The binder covers a patch on a CBS domain-containing protein from Streptomycetaceae, where a loop and a short strand run beside the end of a helix. Leucine, isoleucine, valine and glycine offer nonpolar surface there, among aspartates, arginines, serines and a histidine.

Target sequence: MPPPTSPTAAGAMIPPDLQISDHTSIDRALDVLRGSHSQYVLIRDDTGRCAGIVTRDQLTAHGAKPWYAENTRVRDIAHEHSPFARPGMPASEAAAAMRERSLTVLPVVDEDGFAVGILTIERLQTLLGTASQDTQEQP

Starting minibinder, 65 residues: HSLTIEEAERILEEIKASGDEDAIEFYESALEGIKKGKLDSDSLLELKSFYQVFKRKQLEEKAKQ

The predicted pose of the binder on its target:
């Protein structure tokens, strides 16, 4: 039952499992990623809407100084990921925008701005770039 | 809907049983902070999302062995 002529962000996204508040300190965010064995986490603003993504690399780079890591919010170091993808956005369009902006991850948000998924450039390239689906790697 | 503190305490016992020291340290510290009023109620929603990831990774590890 695959009638669509091309995939959308909704068809390519993965669940937005881990989320933290954008006022979370760098120190606490590092603890979250360590405890969950994760490399990035979505952040939410005070209304619960998506405010972007922070990565372990960003947090580690900023977290070397304990006072700074305790006193700086993830919102202050998060790179601007806006505009986010919408579920209906064509996957090829999302991939092109991510490449232009040098993003490896991008939130997918609904009409109200709540996160419903995450796109990764790796997954999008797999879905879009293979006539044979690049599945030949699985002998 | 976020977790209640009672639910979070039951989850902590499950996490402790796993032996995952990193998960234990994080969850125990966060729950203690919530109970002492140092972290707000949004932190319970965070612990819910953390548990979802914890469970998924536990399943992935079990499938490996």
């Amino acid at each position: 039952m695959p009638p669509p002529t091309s995939p959308t962000a909704a068809g390519a996204m993965i669940p937005p499992d881990l989320q933290i508040s954008d006022h979370t300190s760098i120190d606490r965010a590092l603890d979250v990623l360590r405890g969950s064995h994760s490399q990035y986490v979505l952040i939410r603003d005070d209304t619960g809407r998506c405010a972007g993504i922070v990565t372990r690399d960003q947090l580690t780079a900023h977290g070397a100084k304990p006072w700074y890591a305790e006193n700086t919010r993830v919102r202050d170091i998060a790179h601007e990921h806006s505009p986010f993808a919408r579920p209906g956005m064509p996957a090829s369009e999302a991939a092109a925008a991510m490449r232009e902006r040098s993003l490896t991850v991008l939130p997918v948000v609904d009409e109200d701005g709540f996160a419903v998924g995450i796109l990764t450039i790796e997954r999008l390239q797999t879905l879009l770039g293979t006539a044979s689906q690049d599945t030949q790697e699985q002998p | 809907h976020s977790l209640t503190i009672e639910e979070a305490e039951r989850i902590l016992e499950e996490i402790k049983a796993s032996g995952d020291e990193d998960a234990i340290e994080f969850y125990e510290s966060a729950l203690e902070g919530i109970k002492k009023g140092k972290l707000d109620s949004d932190s319970l929603l965070e612990l819910k999302s953390f548990y979802q990831v914890f469970k998924r990774k536990q399943l992935e590890e079990k499938a490996k062995q």

Every structure and every effect on binding described here comes from computation, not measurement. The binder meets the target mainly through its second and third helices. Each mutant is made from, and compared with, the best design so far, called the template.

## Mutant 1

What happens with A to N at position 23, F to R at 26 and F to N at 50?

The swaps are predicted to impair binding greatly. In the template, binder F26 lies against target D31 and V32, binder F50 covers target G35 and S36, and binder A23 grazes that glycine. The mutant cannot be placed reliably, plausibly because polar side chains replace the aromatic cover on the target helix.

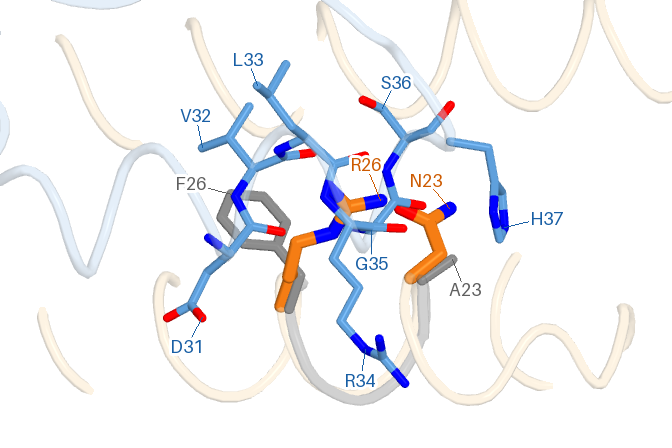
F to R at 26 and A to N at 23, overlaid on the template's pose near target D31, V32 and G35, with old side chains gray, new ones orange and target residues blue. Throughout, dashed lines are the polar contacts of just the one model drawn; the text goes by what most predictions agree on, which may be fewer bonds.

## Mutant 2

What follows from D to N at position 22, D to L at 40 and L to Y at 45?

This is a poorer predicted binder. Binder N22 still touches target R34 and H37 but loses the salt bridge to the arginine. Loop position 40 gives up a faint contact with target H23, while binder Y45 rests more fully on target R44. These contacts do not single out a cause.

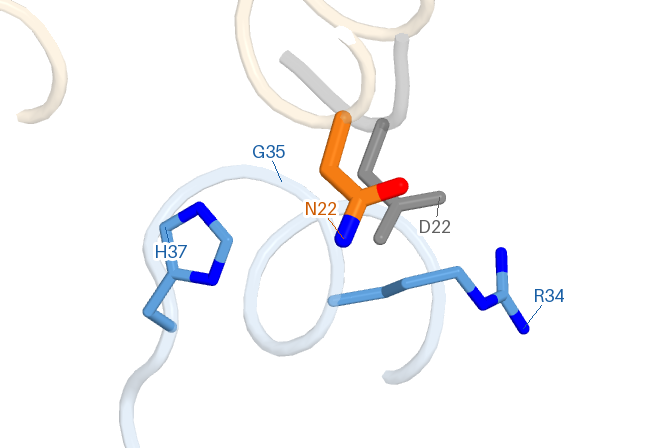
D to N at 22, beside target R34, G35 and H37.

## Mutant 3

How does the binder fare with D to K at position 22, S to Y at 29 and F to Q at 50?

It is predicted to bind far more weakly, and no dependable complex emerges. Binder K22 would bring a positive charge toward target R34, and binder Q50 removes the ring over target G35 and S36. Either could hurt; binder S29 had no lasting contact to lose.

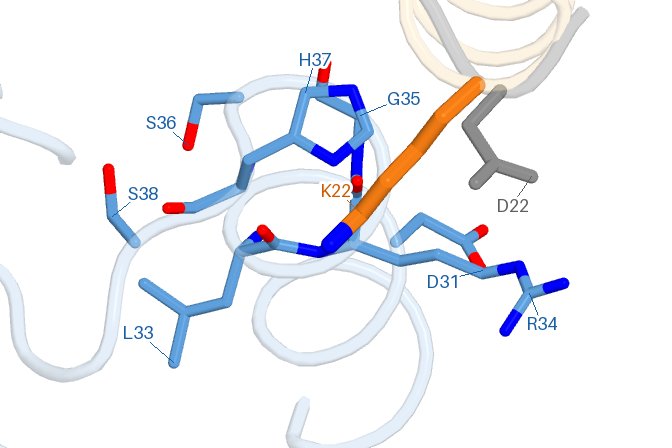
D to K at 22, overlaid on the template's pose near target R34 and H37.

## Mutant 4

What about D to H at position 20, S to D at 29 and K to L at 57?

The predicted effect is strongly negative, leaving the binder's position uncertain. Binder D20 and K57 both hydrogen-bond to target H37 in the template, the lysine to its backbone. Disturbing that polar hold is one possible cause.

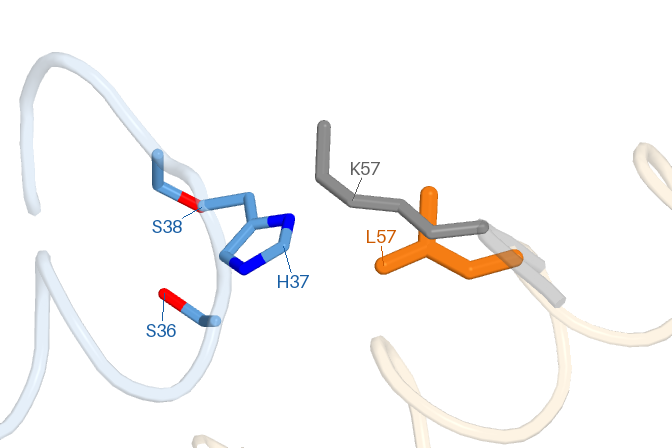
K to L at 57, beside target S36, H37 and S38.

## Mutant 5

What does S to F at position 43 do?

It is predicted to improve binding. The serine, in the binder's third helix, had no regular partner, whereas phenylalanine reaches target R28, whose long side chain offers a good surface for a ring. Binder L45 also settles against target R44, binder E46 gains a salt bridge to that arginine, and binder S49 hydrogen-bonds to the backbone of target D17. This lone swap earns the credit, and the mutant becomes the template.

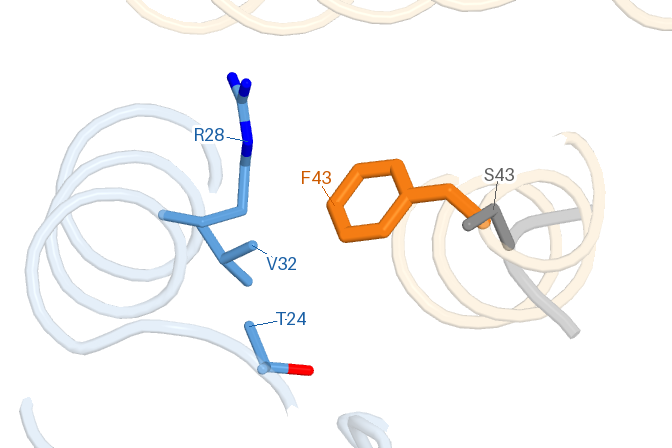
S to F at 43, beside target T24, R28 and V32.

## Mutant 6

What comes of A to E at position 23, F to V at 26 and E to Y at 46?

Together they are predicted to destabilize the complex severely, and no clear arrangement is found. Binder E46 had touched target I20, hydrogen-bonded to the backbone of target S21 and paired with target R44; tyrosine lacks its charge. Shrinking binder F26 and putting glutamate near target G35 may add to the cost.

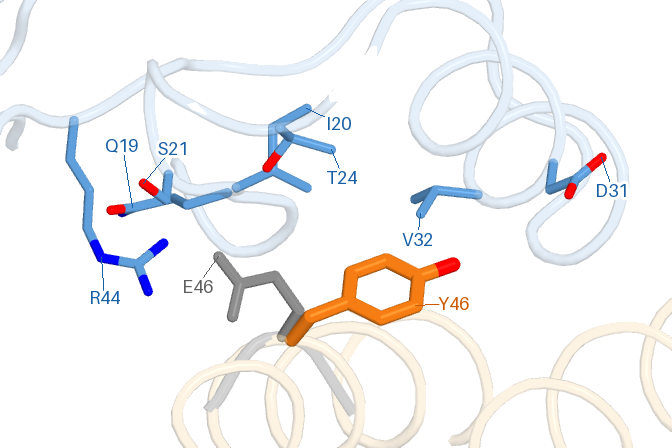
E to Y at 46, overlaid on the template's pose near target I20, S21 and R44.

## Mutant 7

How do D to Y at position 22, S to K at 29 and V to H at 53 affect binding?

The mutant is predicted to bind more tightly and becomes the template. Binder H53 keeps valine's contacts with target D17 and L18 and adds hydrogen bonds to target D17 and S38. Binder K29 forms a new salt bridge with target D31, despite lying near the positive target R28. Binder Y22 stays against target R34 and H37 without the old salt bridge.

Elsewhere, binder F26, F50 and R56 gain contact with target G35, L18 and P15, respectively, while binder K57 loses its hydrogen bond. The new polar pairings may explain the gain, but no swap is isolated.

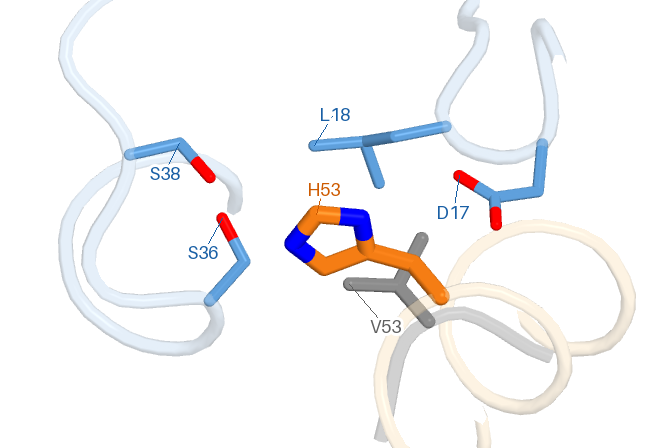
V to H at 53, beside target D17, L18 and S38.

## Mutant 8

What results from L to E at position 39, F to E at 50 and H to L at 53?

This is a much poorer predicted binder, with no trustworthy placement. Binder E50 would put a charge where a ring met target L18, G35 and S36, and binder L53 cannot make histidine's side-chain hydrogen bonds. Binder E39 might attract target R28, which leucine leaned on, but any such benefit falls short.

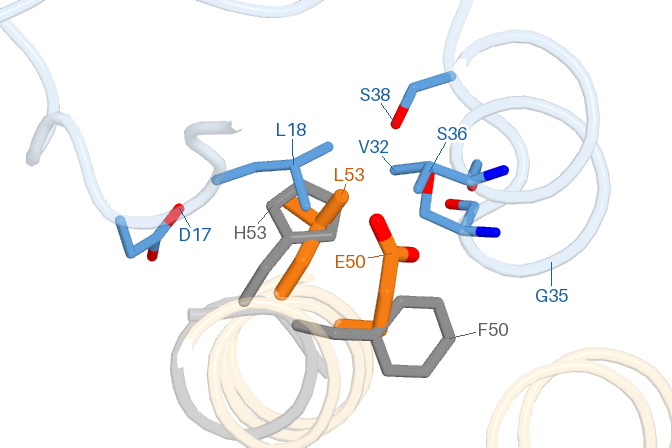
F to E at 50 and H to L at 53, overlaid on the template's pose near target D17, L18, G35 and S36.

## Mutant 9

What is the effect of F to R at position 26, F to I at 50 and K to L at 57?

Predicted binding is far weaker, and the binder docks differently. Binder R26 leaves the target helix for target D46 and T47, forming a salt bridge with the aspartate, which binder I50 also touches. Position 57 stays unengaged. The shift suggests that the phenylalanines help hold the original orientation.

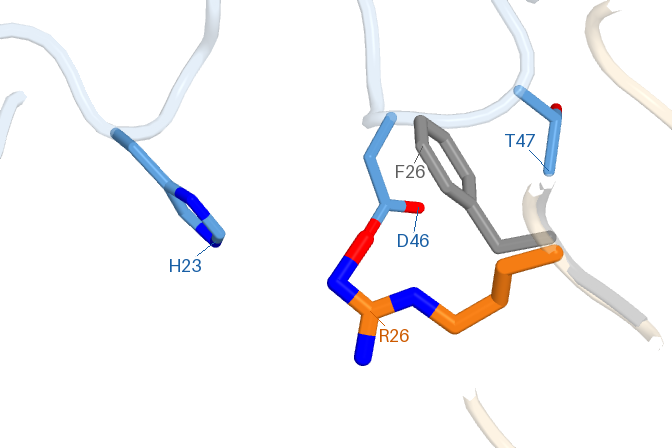
F to R at 26 near target H23, D46 and T47, with the template overlaid on the mutant's pose.

## Mutant 10

Where do D to H at position 20, E to L at 46 and R to N at 56 lead?

They are predicted to impair binding sharply. Binder H20 lets go of target H37, binder L46 only skims the strand around target I20, and binder N56 loses the salt bridge to target D17. Binder S49 sheds its backbone hydrogen bonds, and binder L45 leaves target R44. A new hydrogen bond from binder H53 to the backbone of target S36 apparently cannot compensate.

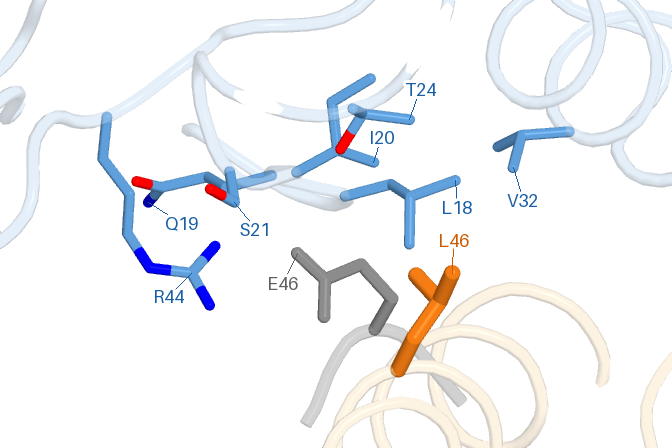
E to L at 46, beside target I20, S21 and R44.

## Mutant 11

What happens with Y to D at position 22, E to D at 46 and K to R at 55?

Predicted binding is about the same, so the template stays. Binder D46, though shorter, preserves glutamate's interactions with target I20, S21 and R44. Binder D22 touches target R34 and H37 as tyrosine did, and position 55 remains without a partner. Binder K29 no longer crowds target R28, but binder S49 loses its bond to the backbone of target D17.

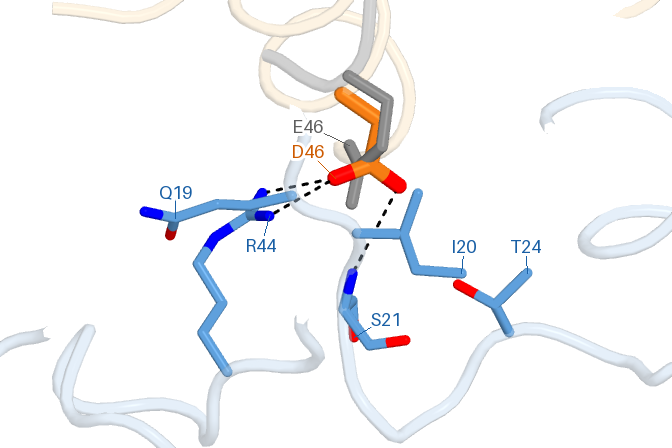
E to D at 46, beside target I20, S21 and R44.

## Mutant 12

What about K to E at position 38, L to Q at 45 and R to H at 56?

The predicted effect is roughly neutral, and the swaps are not kept. Binder Q45 hydrogen-bonds to target R44 instead of resting on it, and binder H56 trades a salt bridge with target D17 for a hydrogen bond. Binder H53 loses that aspartate, and position 38 loses a marginal contact with target R28. Gains and losses may cancel.

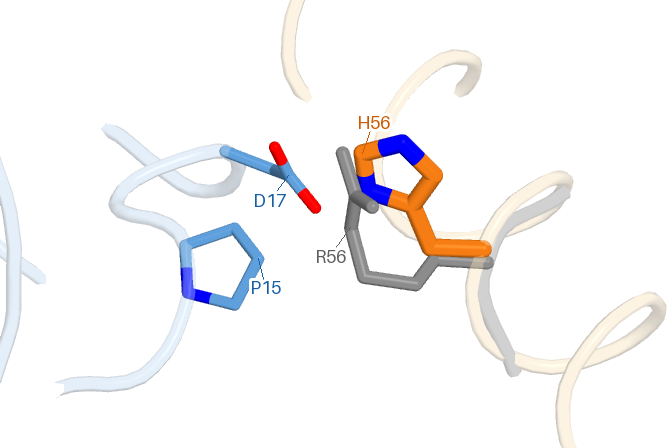
R to H at 56, beside target P15 and D17.

## Mutant 13

How does the complex respond to A to V at position 23, H to F at 53 and R to K at 56?

It is predicted to be greatly destabilized, with no settled geometry. Binder F53 keeps a ring but cannot hydrogen-bond to target D17 or S38. Binder K56 may engage that aspartate less well than arginine, and binder V23 may crowd target G35. Their shares cannot be separated.

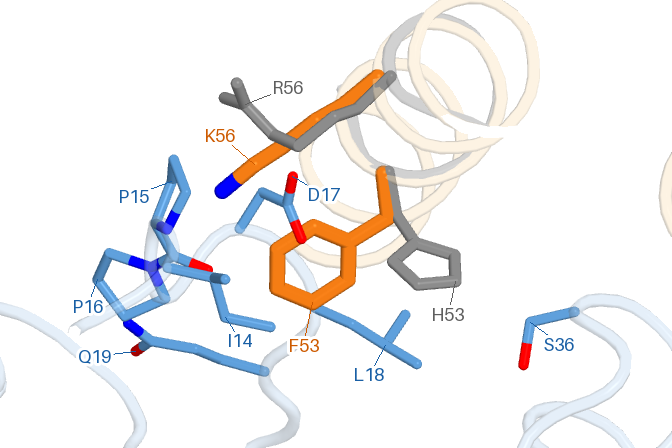
H to F at 53 and R to K at 56, overlaid on the template's pose near target P15, D17 and L18.

## Mutant 14

What follows from L to I at position 39, S to R at 41 and E to D at 46?

This is a better predicted binder, and all three swaps enter the template. Binder I39 lies against target R28 as leucine did, binder D46 retains target I20, S21 and R44, and position 41 has no persistent contact before or after. The contacts do not explain the gain.

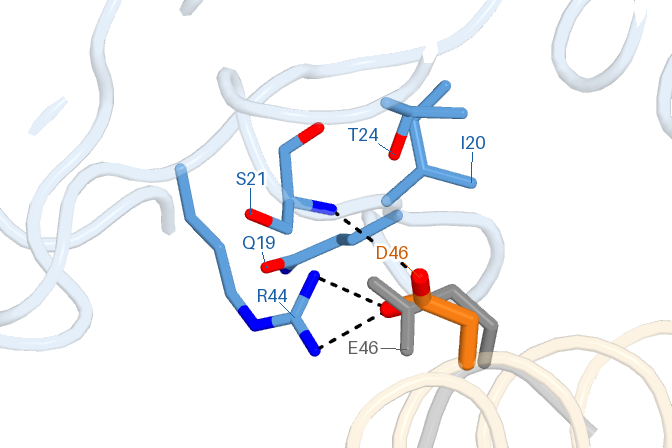
E to D at 46, beside target Q19, I20, S21 and R44.

## Mutant 15

What do K to H at position 29, I to R at 39 and D to G at 46 do?

The predicted effect is strongly negative, and the binder finds no convincing position. The swaps remove the charges that paired with target D31 and R44, and put binder R39 near the like-charged target R28. Glycine may also loosen the binder's third helix.

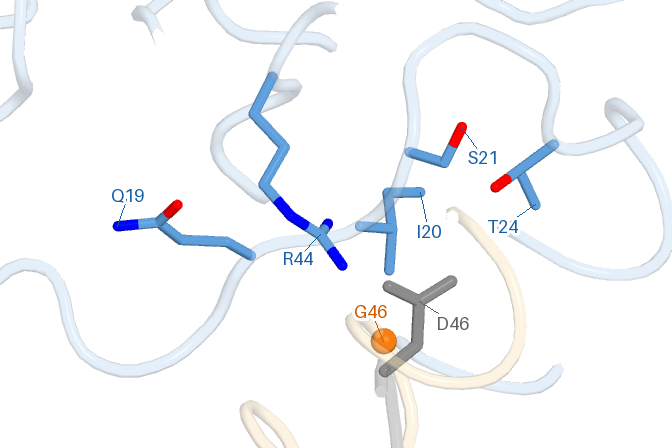
D to G at 46, overlaid on the template's pose near target I20, S21 and R44.

## Mutant 16

What comes of D to H at position 20, L to E at 45 and F to L at 50?

The mutant is predicted to bind much more weakly, with its docking unresolved. Binder H20 may lose aspartate's hydrogen bond to target H37, and binder L50 may cover target G35 and S36 less well than a flat ring. Any attraction of binder E45 to target R44, leucine's former partner, is insufficient.

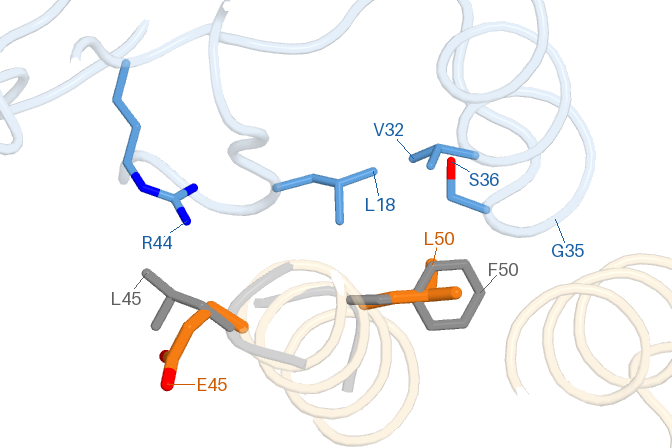
F to L at 50 and L to E at 45, beside target G35, S36 and R44.

## Mutant 17

What does D to R at position 46 do?

This swap alone is predicted to impair binding severely, leaving no reliable complex. Aspartate sat against target I20, hydrogen-bonded to the backbone of target S21 and paired with target R44. A bulky, positive side chain probably forfeits that bond and repels the target arginine.

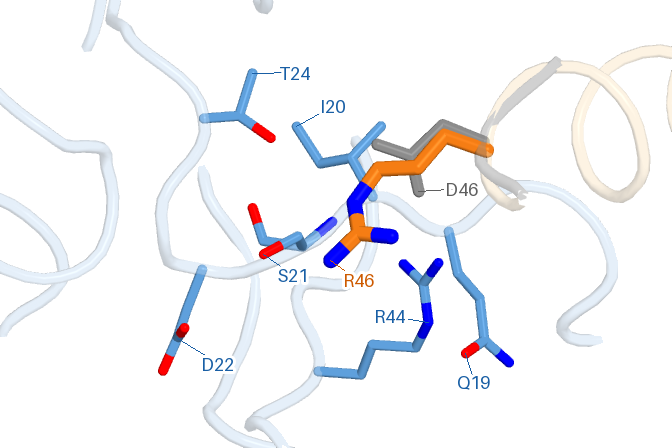
D to R at 46, overlaid on the template's pose near target I20, S21 and R44.

## What this target wants

The best design is mutant 14, a far better predicted binder than the start. It carries F43 from mutant 5; Y22, K29 and H53 from mutant 7; and its own I39, R41 and D46.

Final sequence: HSLTIEEAERILEEIKASGDEYAIEFYEKALEGIKKGKIDRDFLLDLKSFYQHFKRKQLEEKAKQ

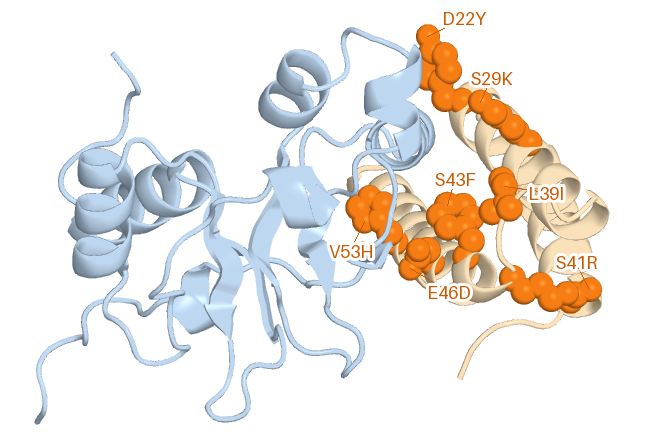
The final complex, with the target pale blue, the binder pale orange and side chains that differ from the start as orange spheres.

The predictions favor aromatic cover along the target helix: binder F26 on target D31, V32 and G35, binder F50 on target G35 and S36, and binder F43 on target R28 and V32, with binder I39 alongside. Of these, only F43 is tested alone.

They also favor matched polar partners. Binder position 46 calls for an acid, D or E, facing target S21 and R44. Binder D20 hydrogen-bonds to target H37, binder S49 to the backbone of target D17 and Q19, and binder H53 to target D17. Binder E25, K29 and R56 form salt bridges with target R34, D31 and D17, respectively. Binder positions 22, 45 and 56 appear to allow some variety when contact is preserved.

The clearest thing to avoid is arginine at binder position 46. The predictions also disfavor uncharged residues there, replacing binder F26 or F50, histidine at 20, and leucine or phenylalanine at 53, though these warnings all rest on combined swaps.